Mutating a minibinder against DNA damage-binding protein CMR1

The binder covered a surface of CMR1, a DNA damage-binding protein from Suillineae, where hydrophobic side chains on β-strands were bordered by loops bearing both polar and nonpolar groups. All structures described here were generated by computer, and every effect on binding was predicted from them rather than measured.

Target sequence: MKTSSDVFAVTQDNNIIYTGSRAGIVQRFDSRITSTKGDRIFNDPRTTQNNSVTNLKIFYDWQLLTSNIDGSLAMFDLRFPSNRTPIMSFTGNINTYITKTPIAVDPHEQFLFAAGQDRRIRLWSLRTGGPPLLSPASVFQKPFEDPVRALQVVEEQEGVLGLWATSGAALHKYNLGQTMEEEFEGMER

Starting sequence of the 89-residue binder: SIREKYVKLVEKILGMDADEIRKEMEKAGVFNPNAKVNIKHFALLLSVLKDSDSKSEKKILFNLLKQSFPGFPKDFFDAIEEVVEKLDQ

Folding the sequences together gives this model.
């Protein structure tokens, strides 16, 4: 498989491989075919601005989440690869063509997390999109001392997410959705 | 009862915008008018929660709601939980 630009993001759904390039081009490849050039999909008009694709993630076999170096986060419908309009946008992320920032999604594919250039982690509903689900919890209110380079979200127990984040040499862990009462009940069970 | 009062309040505010929600919640005494409450955030979380059809999503959103507004009465959160569970019918 060969692209016209450096590949920054890759994801796979069975035999179909999706790539995102430095130039902002999203392509798909069929891994069952030994000598196929990829199909350019969604034809994002911002590719003339080198709006690099920094992350790709597939949801429900037919949705592709893209993140670009301009900070945009958007969901596209893989069933309509010629459609240039995302089915959903996640507003409020911050990046100005400077750095590749991480994203993460919980195992139930319900919540999107992203680190911004401002060293803050934001949270969205994957179902509804739009603005972040703001919270007074410290992980969402205070910038990290260093850029966030990696995020991972795990399910600790039903209804409780564990968020792991790296910032500089530090590894941070946050539990989301747990109250003191529910924490004690969960530990006793 | 205070619970019945809050249940009726929650049912009333589920379809409102943030400004209307603030007015109704202040009128009902959920928080005092001088409190710094991010009502836009409350309205967003509530709107995402009410339309959820996933048990795990509801639990996370409900707990985020409680964490975000620790000064609201426990009976008010109990009323939200009761109303949201009824919407699953």
């Amino acid at each position: 498989m060969k692209t016209s630009s450096d590949v920054f993001a890759v994801t796979q759904d069975n035999n179909i491989i999706y790539t995102g390039s430095r130039a902002g081009i999203v392509q798909r490849f069929d891994s069952r075919i030994t000598s196929t050039k990829g199909d350019r999909i969604f034809n994002d008009p911002r590719t003339t601005q080198n709006n690099s694709v920094t992350n790709l993630k597939i949801f429900y076999d037919w949705q592709l989440l893209t993140s670009n170096i301009d900070g945009s986060l958007a969901m596209f419908d893989l069933r309509f690869p010629s459609n240039r309009t995302p089915i959903m946008s996640f507003t409020g992320n911050i990046n100005t063509y400077i750095t590749k920032t991480p994203i993460a999604v919980d195992p139930h594919e319900q919540f999107l997390f992203a680190a911004g250039q401002d060293r803050r982690i934001r949270l969205w509903s994957l179902r509804t999109g739009g603005p972040p689900l703001l919270s007074p919890a410290s992980v969402f209110q205070k910038p990290f001392e260093d850029p966030v380079r990696a995020l991972q979200v795990v399910e600790e127990q039903e209804g409780v997410l564990g968020l792991w984040a790296t910032s500089g040499a530090a590894l941070h862990k946050y539990n989301l959705g747990q109250t003191m009462e529910e924490e004690f009940e969960g530990m006793e069970r | 009862s205070i619970r019945e009062k809050y249940v009726k309040l929650v049912e009333k505010i589920l379809g409102m915008d943030a400004d209307e929600i603030r007015k109704e919640m202040e009128k009902a005494g959920v928080f005092n008018p001088n409190a710094k409450v991010n009502i836009k955030h409350f309205a967003l979380l509530l709107s995402v929660l009410k339309d959820s059809d996933s048990k795990s999503e509801k639990k996370i959103l409900f707990n985020l709601l409680k964490q975000s507004f620790p000064g609201f009465p426990k009976d008010f959160f109990d009323a939200i939980e009761e109303v949201v569970e009824k919407l699953d019918q």

From the binder's third helix, H41, L44, L45 and V48 met the target between R127 and L134. From its fourth helix, I60 and L61 lay against target F111, while E57 formed a salt bridge with target R127. Each design was made from the best one so far, called the parent.

Bearing V48Y, S52E and I60T, the first design was predicted to bind far less strongly than the parent, and it could not be placed reliably on the target. V48 had rested on target T128, I60 had covered target F111, G159 and L161, and loop residue S52 had only grazed target R127. Crowding by tyrosine, or a hydroxyl on the hydrophobic patch, may have been responsible.

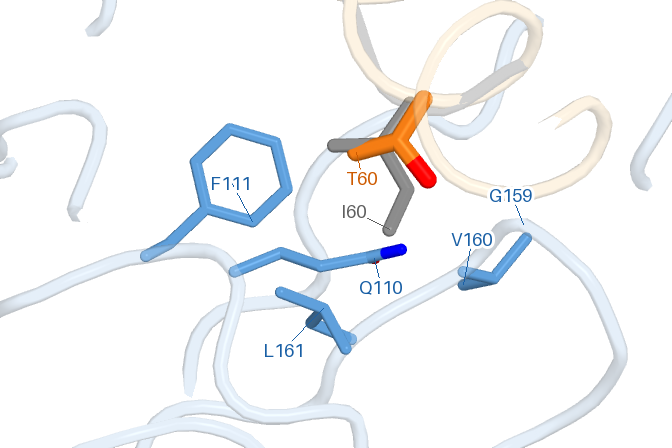
I60T is laid onto the parent's pose near target F111, G159 and L161, with the old side chain gray, the new one orange and target residues blue. Throughout, dashed lines are the polar contacts of just the one model drawn; the text goes by what most predictions agree on, which may be fewer bonds.

If L45F, S52N and L61I were introduced, the model indicated, the parent would remain much the better binder. No dependable complex emerged. The two leucines had touched target L133 and F111, respectively, and since both replacements were also hydrophobic, shape may have mattered.

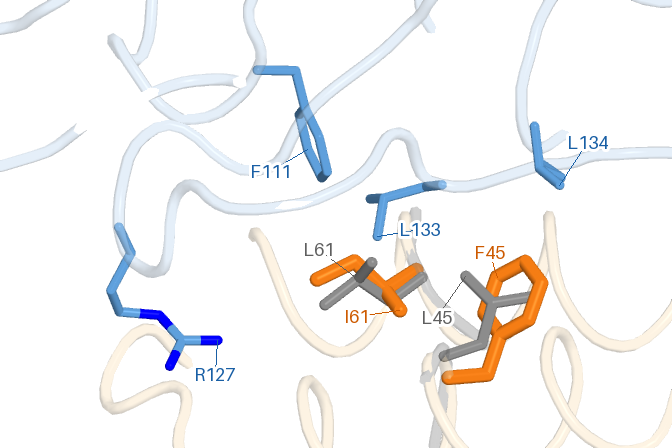
L61I and L45F are laid onto the parent's pose beside target F111 and L133.

One would have expected the next design, with I60V and Q67I, to bind more tightly than the parent. In the fourth helix, the smaller valine kept the contacts with target F111, G159 and L161, while I67 settled against target G177, which glutamine had only brushed. Closer nonpolar packing was a plausible cause, although neither mutation was tested alone. This design became the parent.

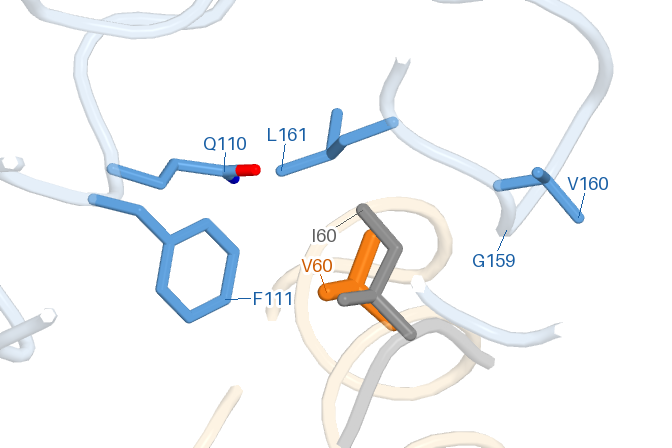
I60V is shown with target F111, G159 and L161.

Predicted engagement of the target by the V48T, S68L design waned sharply, leaving no well-defined complex. Threonine resembles valine in size but brought a hydroxyl to the contact with target T128, and leucine added bulk where S68 had skimmed target L134 and S135. Either could have disturbed the fit.

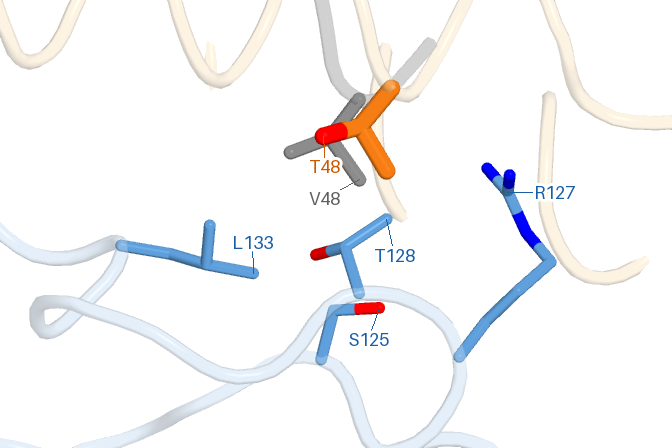
V48T is shown beside target R127 and T128.

With S54N, E57R and K59Q, the binder was predicted to bind far less strongly, and its position became uncertain. S54 had hydrogen-bonded to target Q110, while E57 and K59 had formed salt bridges with target R127 and E158. The mutations removed both charge pairs and probably set arginine against arginine.

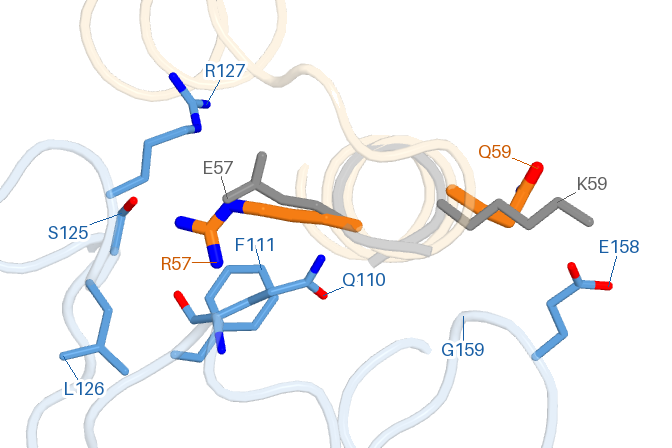
E57R and K59Q are laid onto the parent's pose near target R127 and E158.

Had N38V and E57L been adopted, predicted binding would have fallen far below the parent's. Again the model found no convincing placement. Loop residue N38 had made no lasting contact, so suspicion fell on E57L, since leucine cannot pair with the charge of target R127.

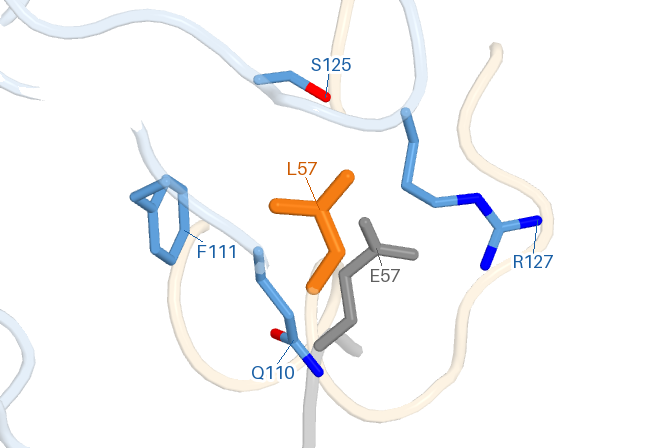
E57L is shown with target Q110, F111 and R127.

One would have expected the H41M, S68E design to bind more weakly than the parent. The binder shifted, and both positions left target L134 and S135. M41 lay on target T166, A169 and A170, while E68 formed a salt bridge with target R149 and a hydrogen bond with target T166. These new contacts apparently did not repay the loss of the old arrangement.

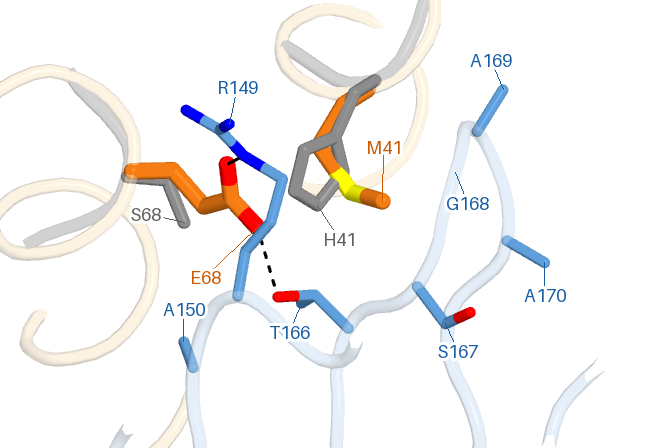
H41M and S68E are shown near target R149, T166 and A169, with the old binder laid onto the new pose.

Computed engagement by the E57D, L61F, N63F design dropped steeply, with no reliable binding position. All three fourth-helix residues had touched the target. Aspartate may have been too short to reach target R127, and the phenylalanines too large for the spaces beside target F111 and G177.

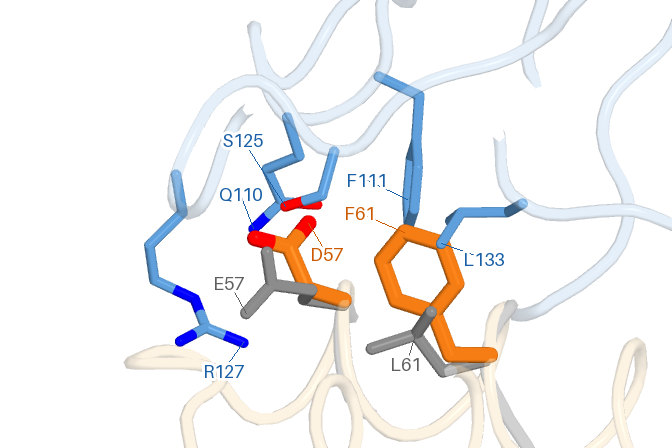
E57D and L61F are laid onto the parent's pose near target F111 and R127.

Bearing L61W and S68G, the binder was predicted to bind far less strongly and found no settled placement. Tryptophan could have crowded target F111, where leucine had fitted, and glycine could have loosened the fourth helix.

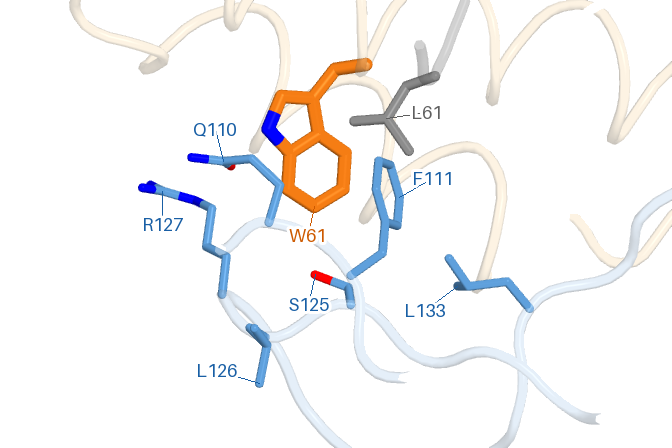
L61W is shown with target F111, R127 and L133.

If L45M and S56G were made, the parent would be roughly matched in predicted binding. Flexible, nonpolar M45 preserved the contact with target L133. G56 gave up serine's hydrogen bond to target Q110, while binder I67 gained contacts with target L176 and Q178. The parent was retained.

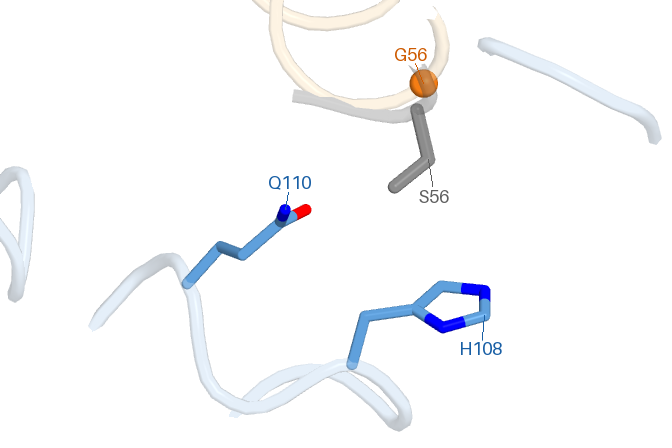
S56G is shown beside target H108 and Q110.

One would have expected the H41N, S68N design to bind more tightly than the parent. H41 had leaned on target L134 and S135, which S68 had scarcely reached. Now N41 hydrogen-bonded to the backbone of target L133, and N68 to that of target L133 and S135. An asparagine amide can both donate and accept hydrogen bonds, which probably suited this exposed loop. Binder I67 also gained contact with target L176, and both mutations were carried forward.

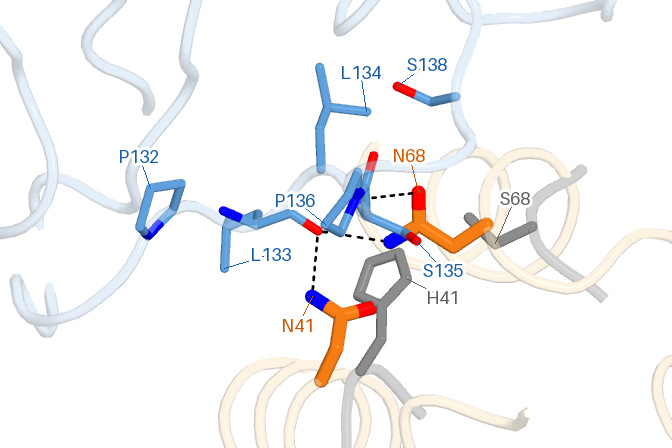
H41N and S68N are shown along target L133, L134 and S135.

Modelled engagement of the target by the K23E, N38D, S56Y design intensified. S56 had offered a hydrogen bond to target Q110, whereas Y56 bonded to target D106 and spread across target H108, Q110, F111, E155, G159 and L161. D38 gained a hydrogen bond to target S135, although binder S54 lost its bond to target Q110. Position 23, in the second helix, made no steady contact before or after. The tyrosine's broad coverage seemed the likeliest benefit, but it was not isolated. All three mutations entered the parent.

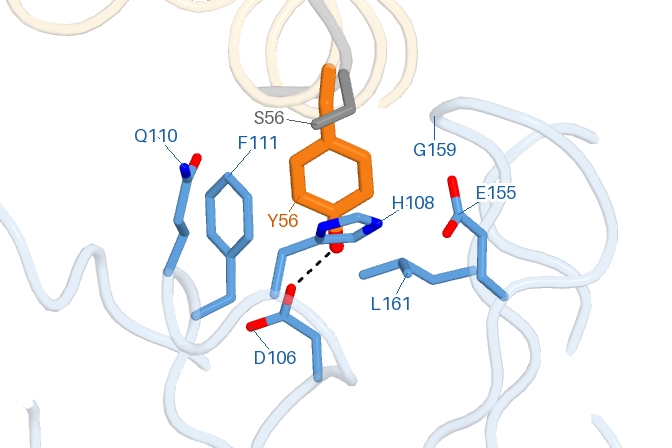
S56Y is shown among target D106, H108, F111, E155 and L161.

Carrying L61A and N68T, the binder was predicted to bind far less strongly. Alanine no longer reached target F111, and threonine lost asparagine's hydrogen bonds to the target backbone. Binder V48 also let go of target R127 and T128, suggesting that the shorter side chains had unsettled the wider interface.

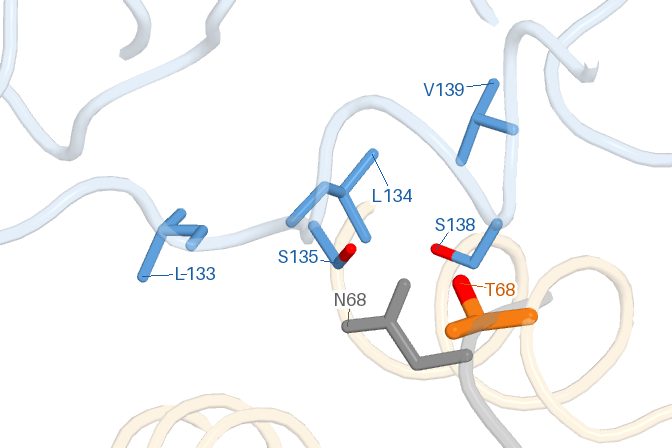
N68T is shown near target L133, L134, S135 and S138.

If D51E and Y56R went ahead, the result was expected to bind about as well as the parent. Position 51, in the third helix, still only grazed target R127. R56 exchanged much of tyrosine's packing for salt bridges with target D106 and E155 and hydrogen bonds with target H108 and Q110. This partly acidic site seemed to accept either chemistry, and the parent was kept.

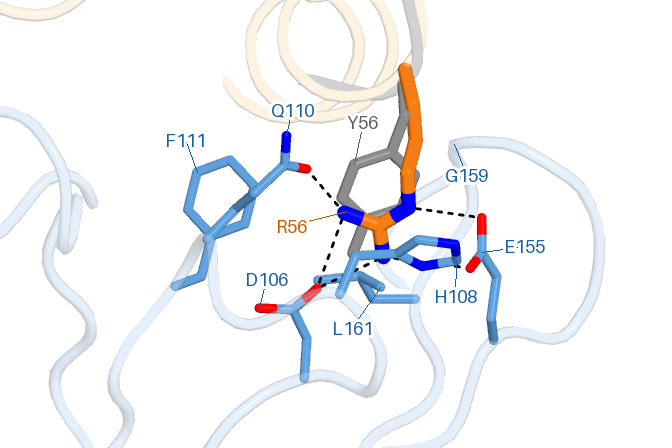
Y56R is shown with target D106, H108, Q110 and E155.

One would have expected the Y56R, V60K design to bind far more weakly than the parent. No trustworthy complex was obtained. Because R56 had just been tolerated, the likely cause was lysine's charge on the hydrophobic patch at target F111 and L161, where valine had sat.

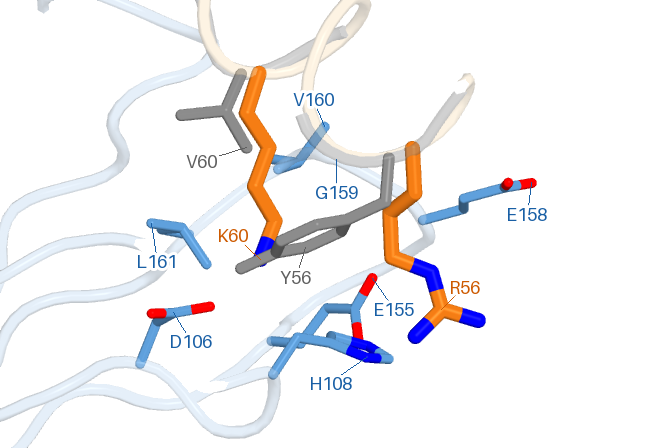
Y56R and V60K are laid onto the parent's pose near target D106, E155 and L161.

Predicted engagement by the Y56R, V60I, I67Q design waned. R56 again formed its salt bridges, and I60 touched the same residues as valine, but Q67 lost isoleucine's packing against target F140 and L176. Binder D38 also lost its bond to target S135. Restoring the starting residues at 60 and 67 thus supported the value of V60 and I67 as a pair.

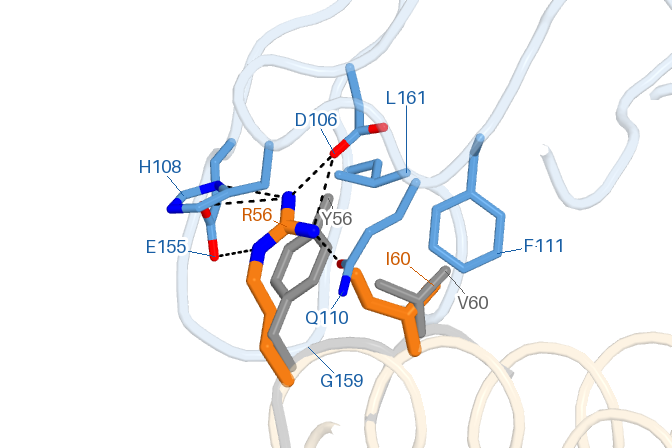
Y56R and V60I are shown with target D106, F111, E155 and L161.

Bearing S54D and K59E, the binder was predicted to bind with essentially unchanged strength. D54 hydrogen-bonded to target Q110, which serine had only brushed, and E59 lay on target G159 as lysine had. Charge at these positions appeared to matter little here, and neither mutation was kept.

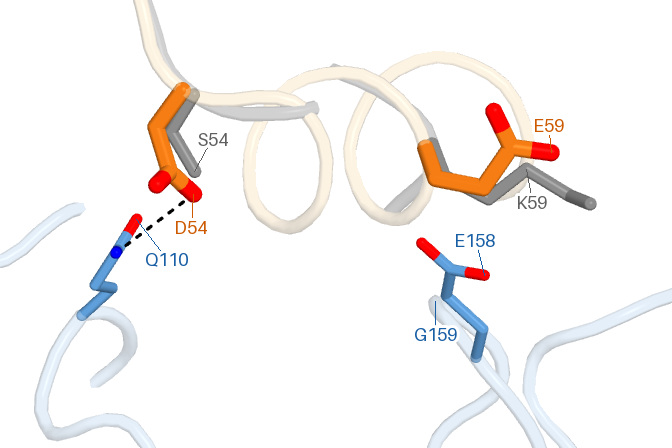
K59E and S54D are shown near target Q110, E158 and G159.

Had L45R and E57D been adopted, the parent would have been by far the better predicted binder. R45 still touched target L133 and even bonded to its backbone, but D57 met only target Q110, losing target F111 and the salt bridge to target R127. The binder shifted, and its D38 and N41 lost their hydrogen bonds. Keeping the negative charge at 57 was not enough in this pairing, perhaps for lack of reach.

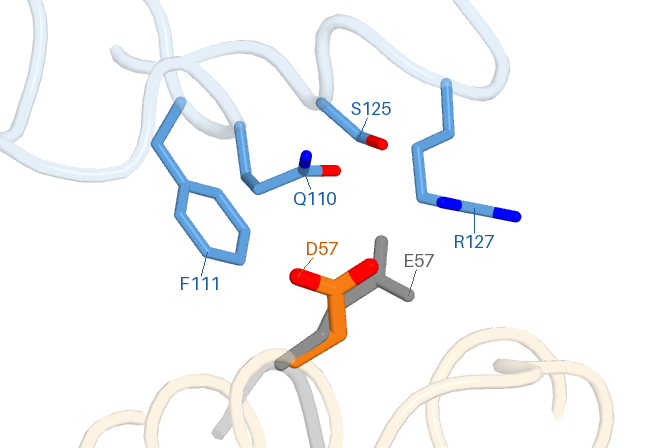
E57D is shown with target Q110, F111 and R127.

The best design overall carried K23E, N38D, H41N, S56Y, I60V, Q67I and S68N. It was predicted to bind far more strongly than the starting binder, through a confidently modelled interface.

Final sequence: SIREKYVKLVEKILGMDADEIREEMEKAGVFNPNAKVDIKNFALLLSVLKDSDSKYEKKVLFNLLKINFPGFPKDFFDAIEEVVEKLDQ

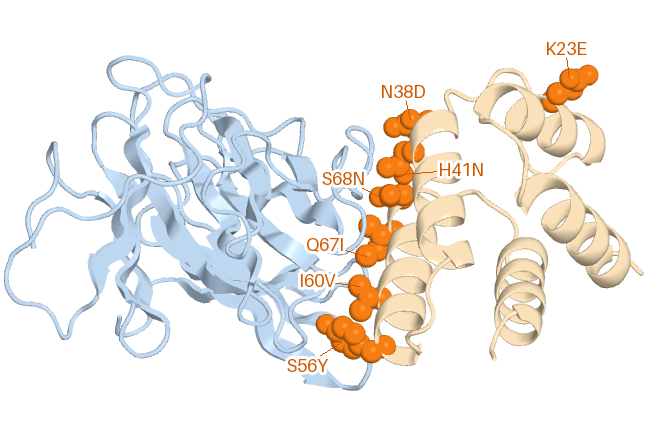
The whole final complex is shown with the target pale blue, the binder pale orange and the side chains that differ from the start as orange spheres.

The predictions favored a hydrophobic center of modestly sized side chains: binder L44, L45 and L64 around target L133, V48 on target T128, V60 and L61 on target F111, and I67 on target F140 and L176. Around it they favored glutamate at binder position 57 to pair with target R127, asparagines at 41 and 68 to bond with the target's loop backbone, aspartate at 38 beside target S135, and tyrosine or arginine at 56 to reach target D106 and E155. Methionine at 45 and acidic residues at 51, 54 and 59 were tolerated. Although the evidence came from combined mutations, the predictions argued against replacing E57, V48 or L61, putting a polar or charged residue at 60, or giving up the backbone hydrogen bonds of N68.